# A nanobody against a GyrI-like protein

The target is a GyrI-like small molecule binding domain-containing protein from Methanobacterium.

Target sequence: MSIEIGNRVFDGPHLLKDWDPLNFPSIYAILMKPDPKNEPESYQLLYICESSEFSELESGLDHPQYEYWFKEAGFKSNVYIGAHVMPNSTFEDRKLLKNALISMYEPVCNSQSNAP

Starting nanobody, numbered sequentially like the target: QVQLQESGGGLVQPGGSLRLSCAASGRIFSSYSMSWFRQAPGKEREFVATAHWSSGRTFYADSVQGRFTVSRDNAKNTVYLQMNSLKPEDTAVYYCAIVNKRRISHGGQYWGQGTQVTVSS

Predicted complex (target, then binder):
């Protein structure tokens, strides 16, 4: 399963509660379904980050921003994650892609400026 | 169902200017953003600029900040990229893309076919 976000294809989306952090350099997209009953294949982007934000976490639910993602999504099983693996990327490569996606989508949880 | 057509590319000397257009056909929603990307030979497609349809907010890559200006004409469903002080490094195929920032689904983003910009003496 995959989803296209901007100029990249992301693996998933997967339920965050059932997802374990990767050990590859990646860009992660946090998503919700705005209308899970009537439009179960449509997502809204909540947050974009590069993989170092997950490097010390045992679960995606341990992320410092999780409570804001949950608040937007409304319930635990409506928080999703997509991953774009970039195995040969530098931090600066991932930062450029992250900033481009933030510019295109203005994800509500990135615009709060206090993201870790 | 949105179709995008870029135009305005060409050959220009360093220090010159070009204005690119991206005309959208089909229904445009307030939640859309329209972005410019560029791709030089042998490189990955890179972000250039975004304009948001409803708010009018704009964003620029650091490499073009102060030289490029994005604007829109809602009556024509068209976004423009004014490129000033052009450098050989700006040589690329320029693409426009539309995304719906509130809905990501199959067929939820659209890309144009590109227009060539060449900056050389």
């Amino acid at each position: 399963m995959s989803i296209e976000i901007g100029n990249r294809v992301f693996d998933g989306p997967h339920l965050l509660k059932d997802w374990d952090p990767l050990n590859f350099p990646s860009i992660y997209a946090i998503l919700m379904k705005p209308d899970p009953k009537n439009e179960p294949e449509s997502y809204q982007l909540l947050y974009i980050c590069e993989s170092s934000e997950f490097s010390e976490l045992e679960s995606g639910l341990d992320h410092p921003q999780y409570e804001y993602w949950f608040k937007e999504a409304g319930f635990k099983s409506n928080v999703y994650i997509g991953a774009h693996v970039m195995p040969n990327s530098t931090f600066e490569d991932r930062k450029l892609l992250k900033n481009a996606l933030i510019s295109m989508y203005e994800p509500v949880c990135n615009s709060q400026s206090n993201a870790p | 169902q949105v179709q995008l057509q870029e135009s305005g590319g060409g050959l220009v000397q360093p220090g010159g200017s070009l204005r690119l257009s991206c005309a959208a056909s089909g229904r445009i929603f307030s939640s859309y953003s329209m972005s410019w990307f560029r791709q030089a030979p042998g490189k990955e497609r890179e972000f250039v600029a975004t304009a948001h349809w409803s708010s009018g907010r704009t964003f620029y890559a650091d490499s073009v900040q102060g030289r490029f200006t994005v604007s829109r004409d809602n009556a024509k469903n068209t976004v423009y990229l004014q490129m000033n002080s052009l450098k050989p490094e700006d040589t690329a195929v320029y693409y426009c893309a539309i995304v719906n920032k509130r809905r990501i689904s199959h067929g939820g983003q659209y890309w144009g076919q590109g227009t060539q910009v060449t900056v050389s003496s």

All structures and changes in binding described here come from computation, not from measurement.

## CDR2 and CDR3

The first round makes F59L in the binder's CDR2, where Phe59 rests against target Ser103 and Glu106. The mutation is expected to lower affinity sharply, so the starting design remains the reference, the best design so far. Leu59 reaches Ser103 but not Glu106, which suggests that spanning both takes the broad aromatic ring.

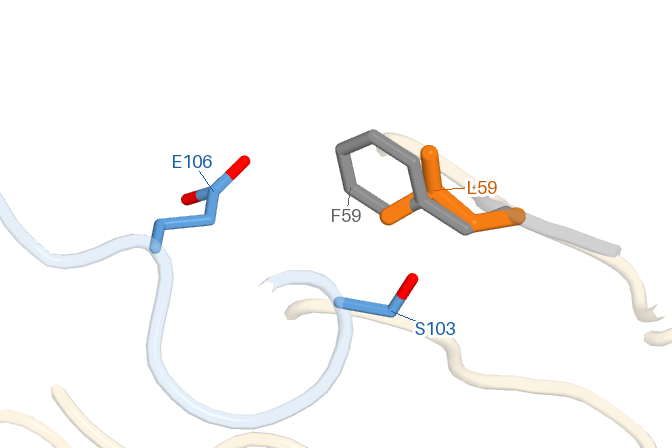
F59L beside target Ser103 and Glu106, with the old side chain gray, the new one orange and target residues blue. Dashes in these pictures mark polar contacts in a single prediction; the description keeps to bonds found in a majority of the models.

Round 2 makes R102Y in CDR3, where Arg102 grazes target Pro34, Tyr43 and Gln44. Adding it should make binding tighter, and the variant becomes the reference. Tyr102 brushes the same residues, so the contacts do not explain the gain; shedding a flexible, charged side chain may help.

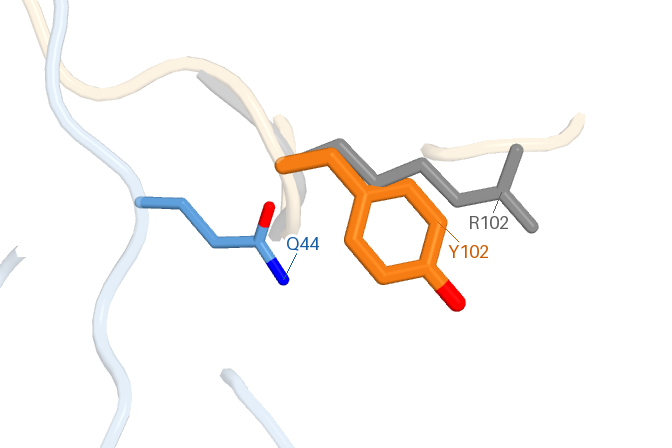
R102Y beside target Gln44.

Round 3 combines Y32D, T58I, V99I and H106S. Of the old residues, only Val99 steadily touches the target, at Met104 and Tyr105. The predicted outcome is a gain, and all four mutations are carried forward. Ile99 keeps the same partners, and the binder's framework adds contacts with target Arg8 and Met104, although binder Lys101 loses its salt bridge to target Glu106. No single mutation can take the credit.

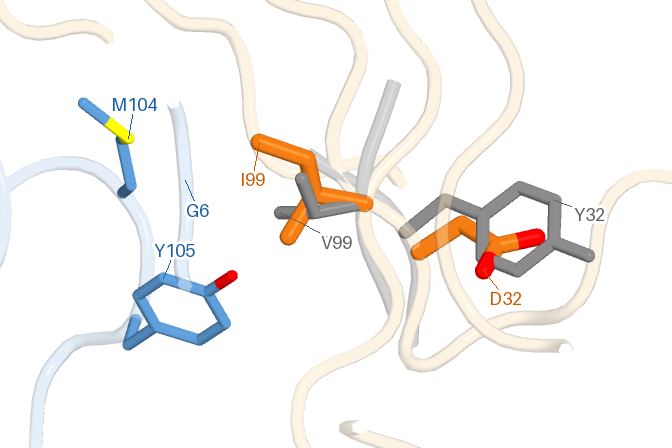
V99I and Y32D, with target Gly6, Met104 and Tyr105.

Round 4 brings W53L, Y102S, S105G and Q109E. In the binder, Trp53 has no steady partner, Tyr102 now leans on target Gln44, Ser105 skims target Ile3 and Glu41, and Gln109 hydrogen-bonds to target Glu4, Tyr105 and the Gly6 backbone. The variant is modelled as a weaker binder than the reference. Glu109 still makes hydrogen bonds but puts a negative charge beside Glu4. Repulsion is a plausible cause, though the other mutations may contribute.

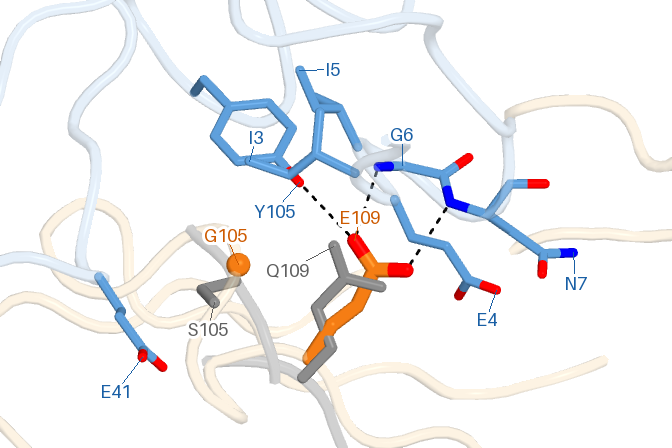
Q109E and S105G, with target Ile3, Glu4, Gly6, Glu41 and Tyr105.

Round 5 applies R57Y to the CDR2 arginine that forms a salt bridge with target Glu106. Swapped into the reference, it is predicted to impair binding severely. Tyr57 hardly reaches Glu106, and binder Phe59 loses its hold there too. Binder Lys101 regains its bridge to Glu106, but this apparently cannot replace the pairing from CDR2.

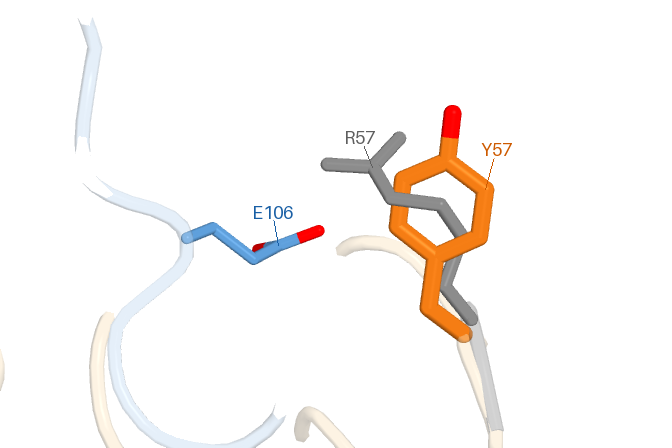
R57Y beside target Glu106.

## The patch around target Tyr43

Round 6 makes I104L. Binder Ile104 nestles among target Ile3, Tyr43, Gln44, Leu45 and Tyr105, with a backbone-to-backbone hydrogen bond to Tyr43. The mutation is expected to lower affinity greatly. Leu104 keeps that bond but trades target Ile3 for Ile5, while binder Gln109 loses its bonds to target Gly6 and Tyr105. The isomers are similarly hydrophobic, so the position of the branch probably matters to how the loop sits.

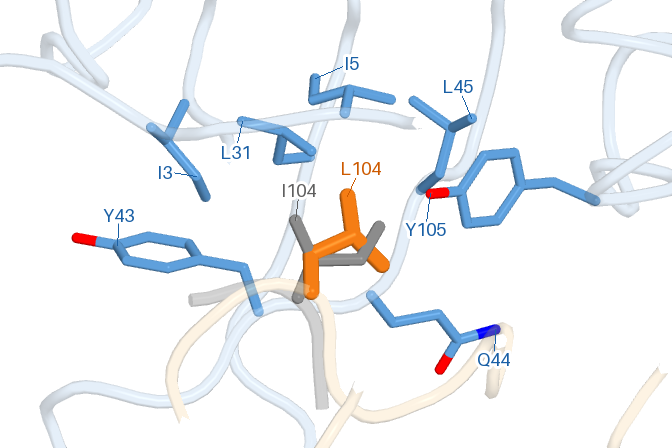
I104L among target Ile3, Ile5, Tyr43, Leu45 and Tyr105.

In round 7, Y102L replaces the ring lying against target Gln44. Binding should be about the same, and the reference keeps tyrosine. Leu102 only brushes target Pro34, Tyr43 and Gln44, which fits the idea that the earlier gain owes more to removing arginine than to adding a ring.

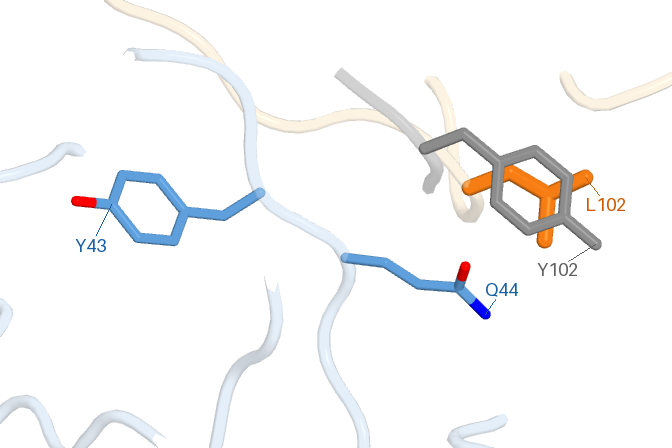
Y102L beside target Tyr43 and Gln44.

## Around the end of the target helix

Round 8 makes S55R in CDR2, where Ser55 lies at the fringe of target Glu106. Against the reference, the computed outcome is a loss. Arg55 finds no steady partner, so an acid nearby does not guarantee a salt bridge. The contacts leave the penalty itself unexplained.

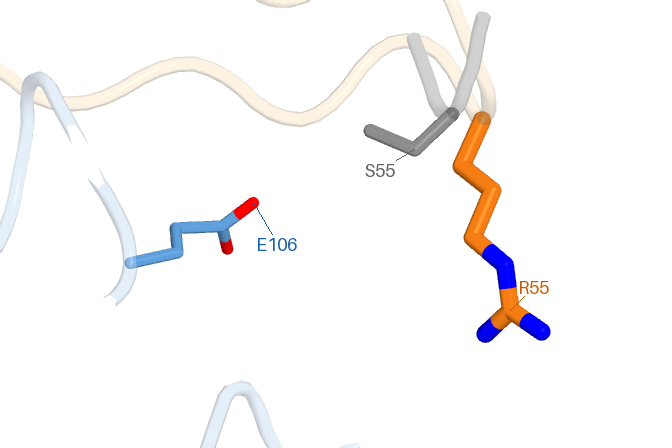
S55R near target Glu106.

Round 9 combines S33E, F59L, K101M and R103K. Binder Ser33 grazes target Met104, Phe59 covers target Ser103 and Glu106, Lys101 skirts the patch around target Tyr43, and Arg103 pairs with target Glu39. The variant is predicted to be much the weaker binder. It cannot be placed reliably on the target, so its contacts are unknown, but F59L, already costly alone, probably contributes.

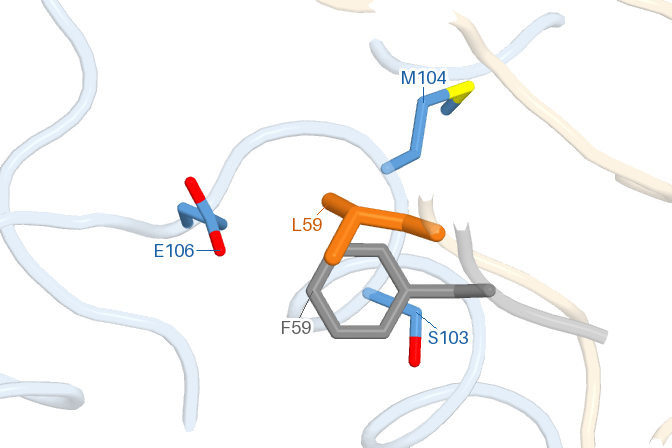
F59L with target Ser103, Met104 and Glu106.

Round 10 introduces S33T, I99F, Y102N and R103D. The old residues meet the target at Met104 (lightly), Met104 and Tyr105, Gln44, and Glu39, respectively. Together the mutations are predicted to impair binding severely, and again no trustworthy arrangement emerges. Binder Asp103 might repel Glu39 and Phe99 might crowd the helix, but neither effect is isolated.

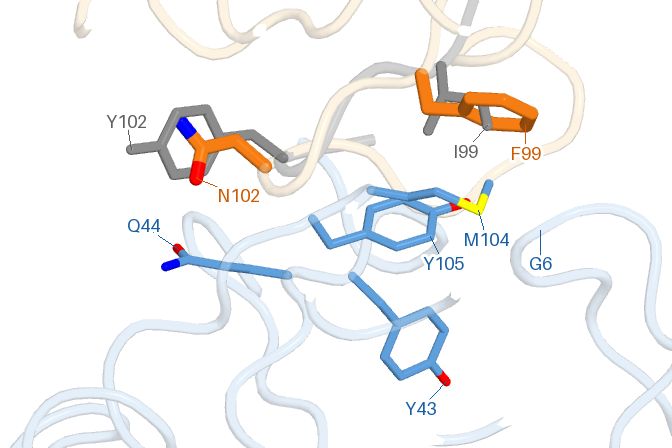
I99F and Y102N, with target Tyr43, Gln44, Met104 and Tyr105.

## The CDR3 loop and the helix face

Round 11 makes S105A, at a serine in glancing contact with target Ile3 and Glu41. The mutation is expected to leave affinity essentially intact, and the reference stands. Ala105 settles against target Ile3 and Tyr43, and binder Ser106 gains a hydrogen bond to target Ser42, with no evident net benefit.

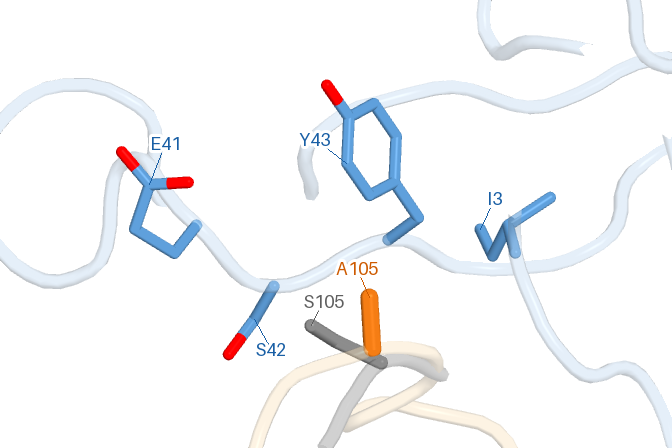
S105A with target Ile3, Glu41, Ser42 and Tyr43.

Round 12 applies I104G to the binder side chain seated among target Ile3, Tyr43, Gln44, Leu45 and Tyr105. This should make binding far weaker. Gly104 retains the backbone bond to Tyr43 but none of the packing, implying that the bond is insufficient without a side chain to cover this largely nonpolar patch.

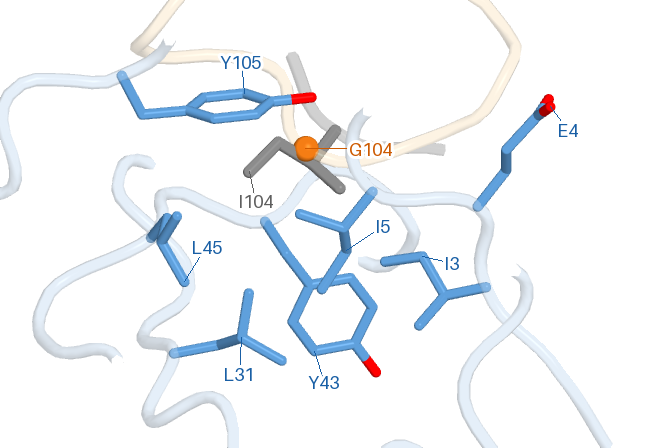
I104G among target Ile3, Ile5, Tyr43, Leu45 and Tyr105.

Round 13 makes S35M in CDR1, where Ser35 scarcely reaches target Met104. The predicted outcome is a loss. Met35 does press against Met104, but binder Ile99 loses that contact, and binder Thr50 parts from target Ser103. The longer side chain seems to win its place at its neighbours' expense.

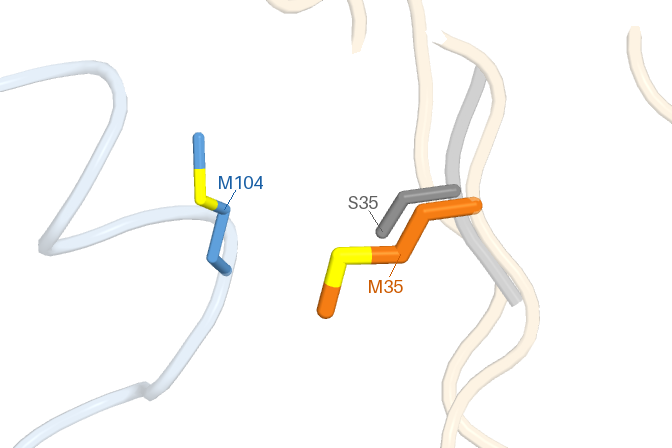
S35M beside target Met104.

Round 14 combines S33I, F59T, I104F and Q109H. Binder Ser33 and Phe59 border the target helix, Ile104 occupies the patch around target Tyr43, and Gln109 bonds to target Glu4, Gly6 and Tyr105. The variant is modelled as the weaker binder. Ile33 gains packing against target Met104, but Thr59 misses target Glu106 and His109 merely rests on Glu4. Phe104 reaches target Leu31, and its backbone bond moves from Tyr43 to Glu4. A reseated loop and lost hydrogen bonds may share the blame.

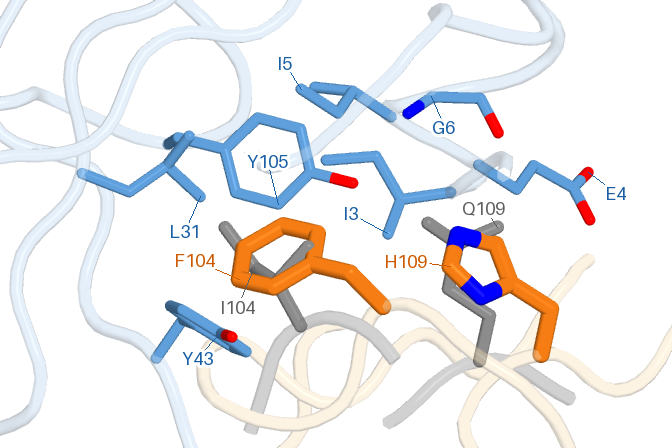
I104F and Q109H, with target Ile3, Glu4, Leu31, Tyr43 and Tyr105.

Round 15 brings H52Y, S55H, I104W and Q109L. Binder His52 bonds to the backbone of target Ser103 and touches target Met104 and Glu106, Ser55 grazes Glu106, and Ile104 and Gln109 sit as before. In the reference, these changes are predicted to impair binding greatly. Tyr52 and His55 add hydrogen bonds around the helix end and Trp104 spreads across the patch, but Leu109 cannot make glutamine's side-chain bonds. That loss, or the added bulk, may outweigh the new contacts.

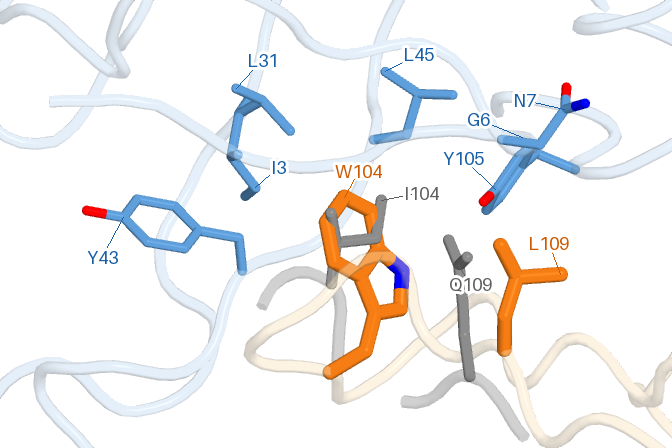
I104W and Q109L, with target Ile3, Gly6, Leu31, Tyr43 and Tyr105.

## Along the target loop from Glu39 to Ser42

Round 16 makes S105G alone, at the serine that skims target Ile3 and Glu41. The mutation is expected to raise affinity, and it joins the reference. Gly105 itself hardly touches the target. Binder Ser106 gains a bond to target Ser42, but it does so with Ala105 too, so glycine's backbone freedom is a likelier explanation. In round 4, the accompanying mutations presumably mask this benefit.

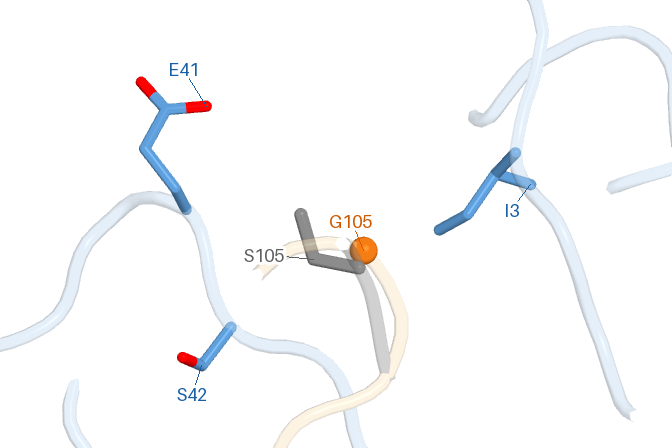
S105G with target Ile3, Glu41 and Ser42.

Round 17 combines S55G, R57H, Y102S and R103Y. Binder Ser55 lies near target Glu106 and Tyr102 against target Gln44, while Arg57 and Arg103 pair with target Glu106 and Glu39. Adding the set should make binding far weaker. Gly55 and His57 have no steady partners, Ser102 makes only faint contact, and Tyr103 rests on target Ser42. Losing both salt bridges is the likely cost, though the mutations cannot be separated here.

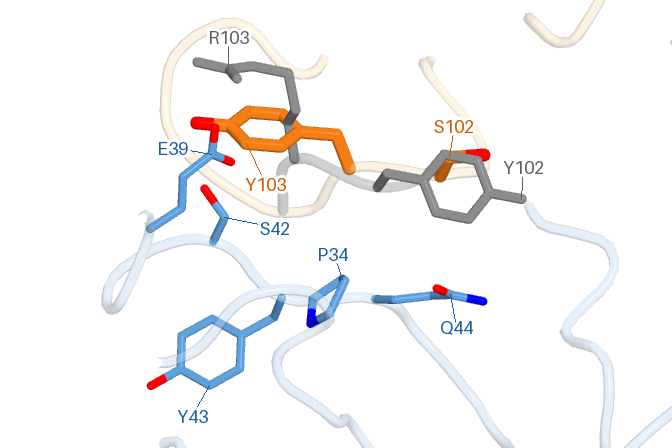
Y102S and R103Y, with target Glu39, Ser42, Tyr43 and Gln44.

Round 18 makes R103W, changing only the arginine paired with target Glu39. The computed outcome is a loss. Trp103 just brushes target Ser42 and Tyr43, suggesting that this acidic loop is better served by an opposite charge than by a large ring.

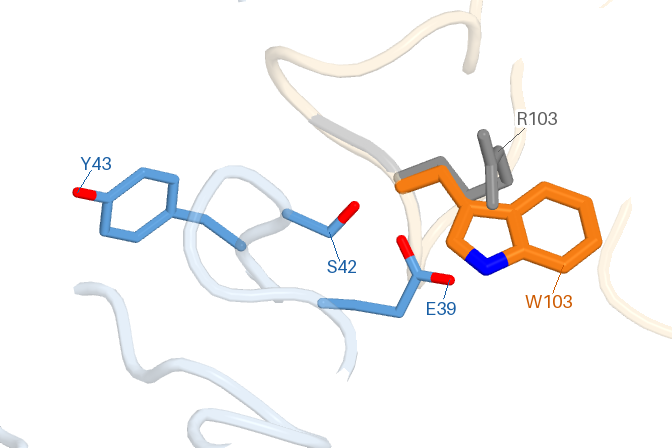
R103W with target Glu39, Ser42 and Tyr43.

Round 19 makes S106H, restoring the starting residue where binder Ser106 touches target Glu41 and hydrogen-bonds to target Ser42. The swap is not predicted to alter binding appreciably, and serine stays. His106 bonds to Glu41 instead, apparently an even exchange of polar contacts.

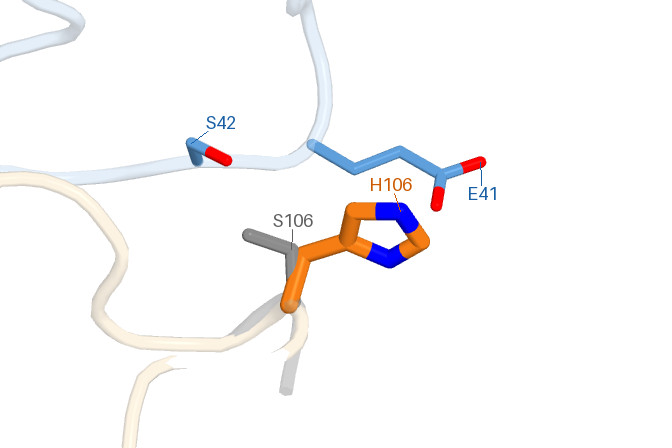
S106H beside target Glu41 and Ser42.

## The whole interface

The best design carries Y32D, T58I, V99I, R102Y, S105G and H106S. Its interface is modelled with confidence, and it is predicted to bind far better than the starting nanobody.

Final sequence: QVQLQESGGGLVQPGGSLRLSCAASGRIFSSDSMSWFRQAPGKEREFVATAHWSSGRIFYADSVQGRFTVSRDNAKNTVYLQMNSLKPEDTAVYYCAIINKYRIGSGGQYWGQGTQVTVSS

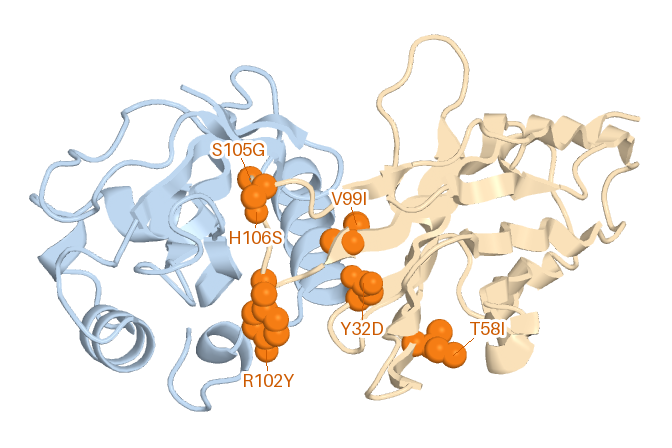
The final complex, with the target pale blue, the binder pale orange and side chains that differ from the start as orange spheres.

The predictions favor a binder with isoleucine at 104, fitted to the patch formed by target Ile3, Ile5, Tyr43, Leu45 and Tyr105, and bonded through its backbone to Tyr43. They favor arginines at binder positions 57 and 103, opposite target Glu106 and Glu39, and phenylalanine at 59 across the end of the helix. Binder His52 and Gln109 supply hydrogen bonds, and framework Phe37 and Phe47 cover target Met104, although none of these is tested alone.

At the binder's edges, the predictions prefer glycine at 105, accept tyrosine or leucine in place of arginine at 102, and allow serine or histidine at 106. They argue against reshaping or removing the Ile104 side chain, trading either bridging arginine for a ring, and placing methionine at 35 or arginine at 55. Less certainly, they discourage acidic residues facing target Glu4 or Glu39.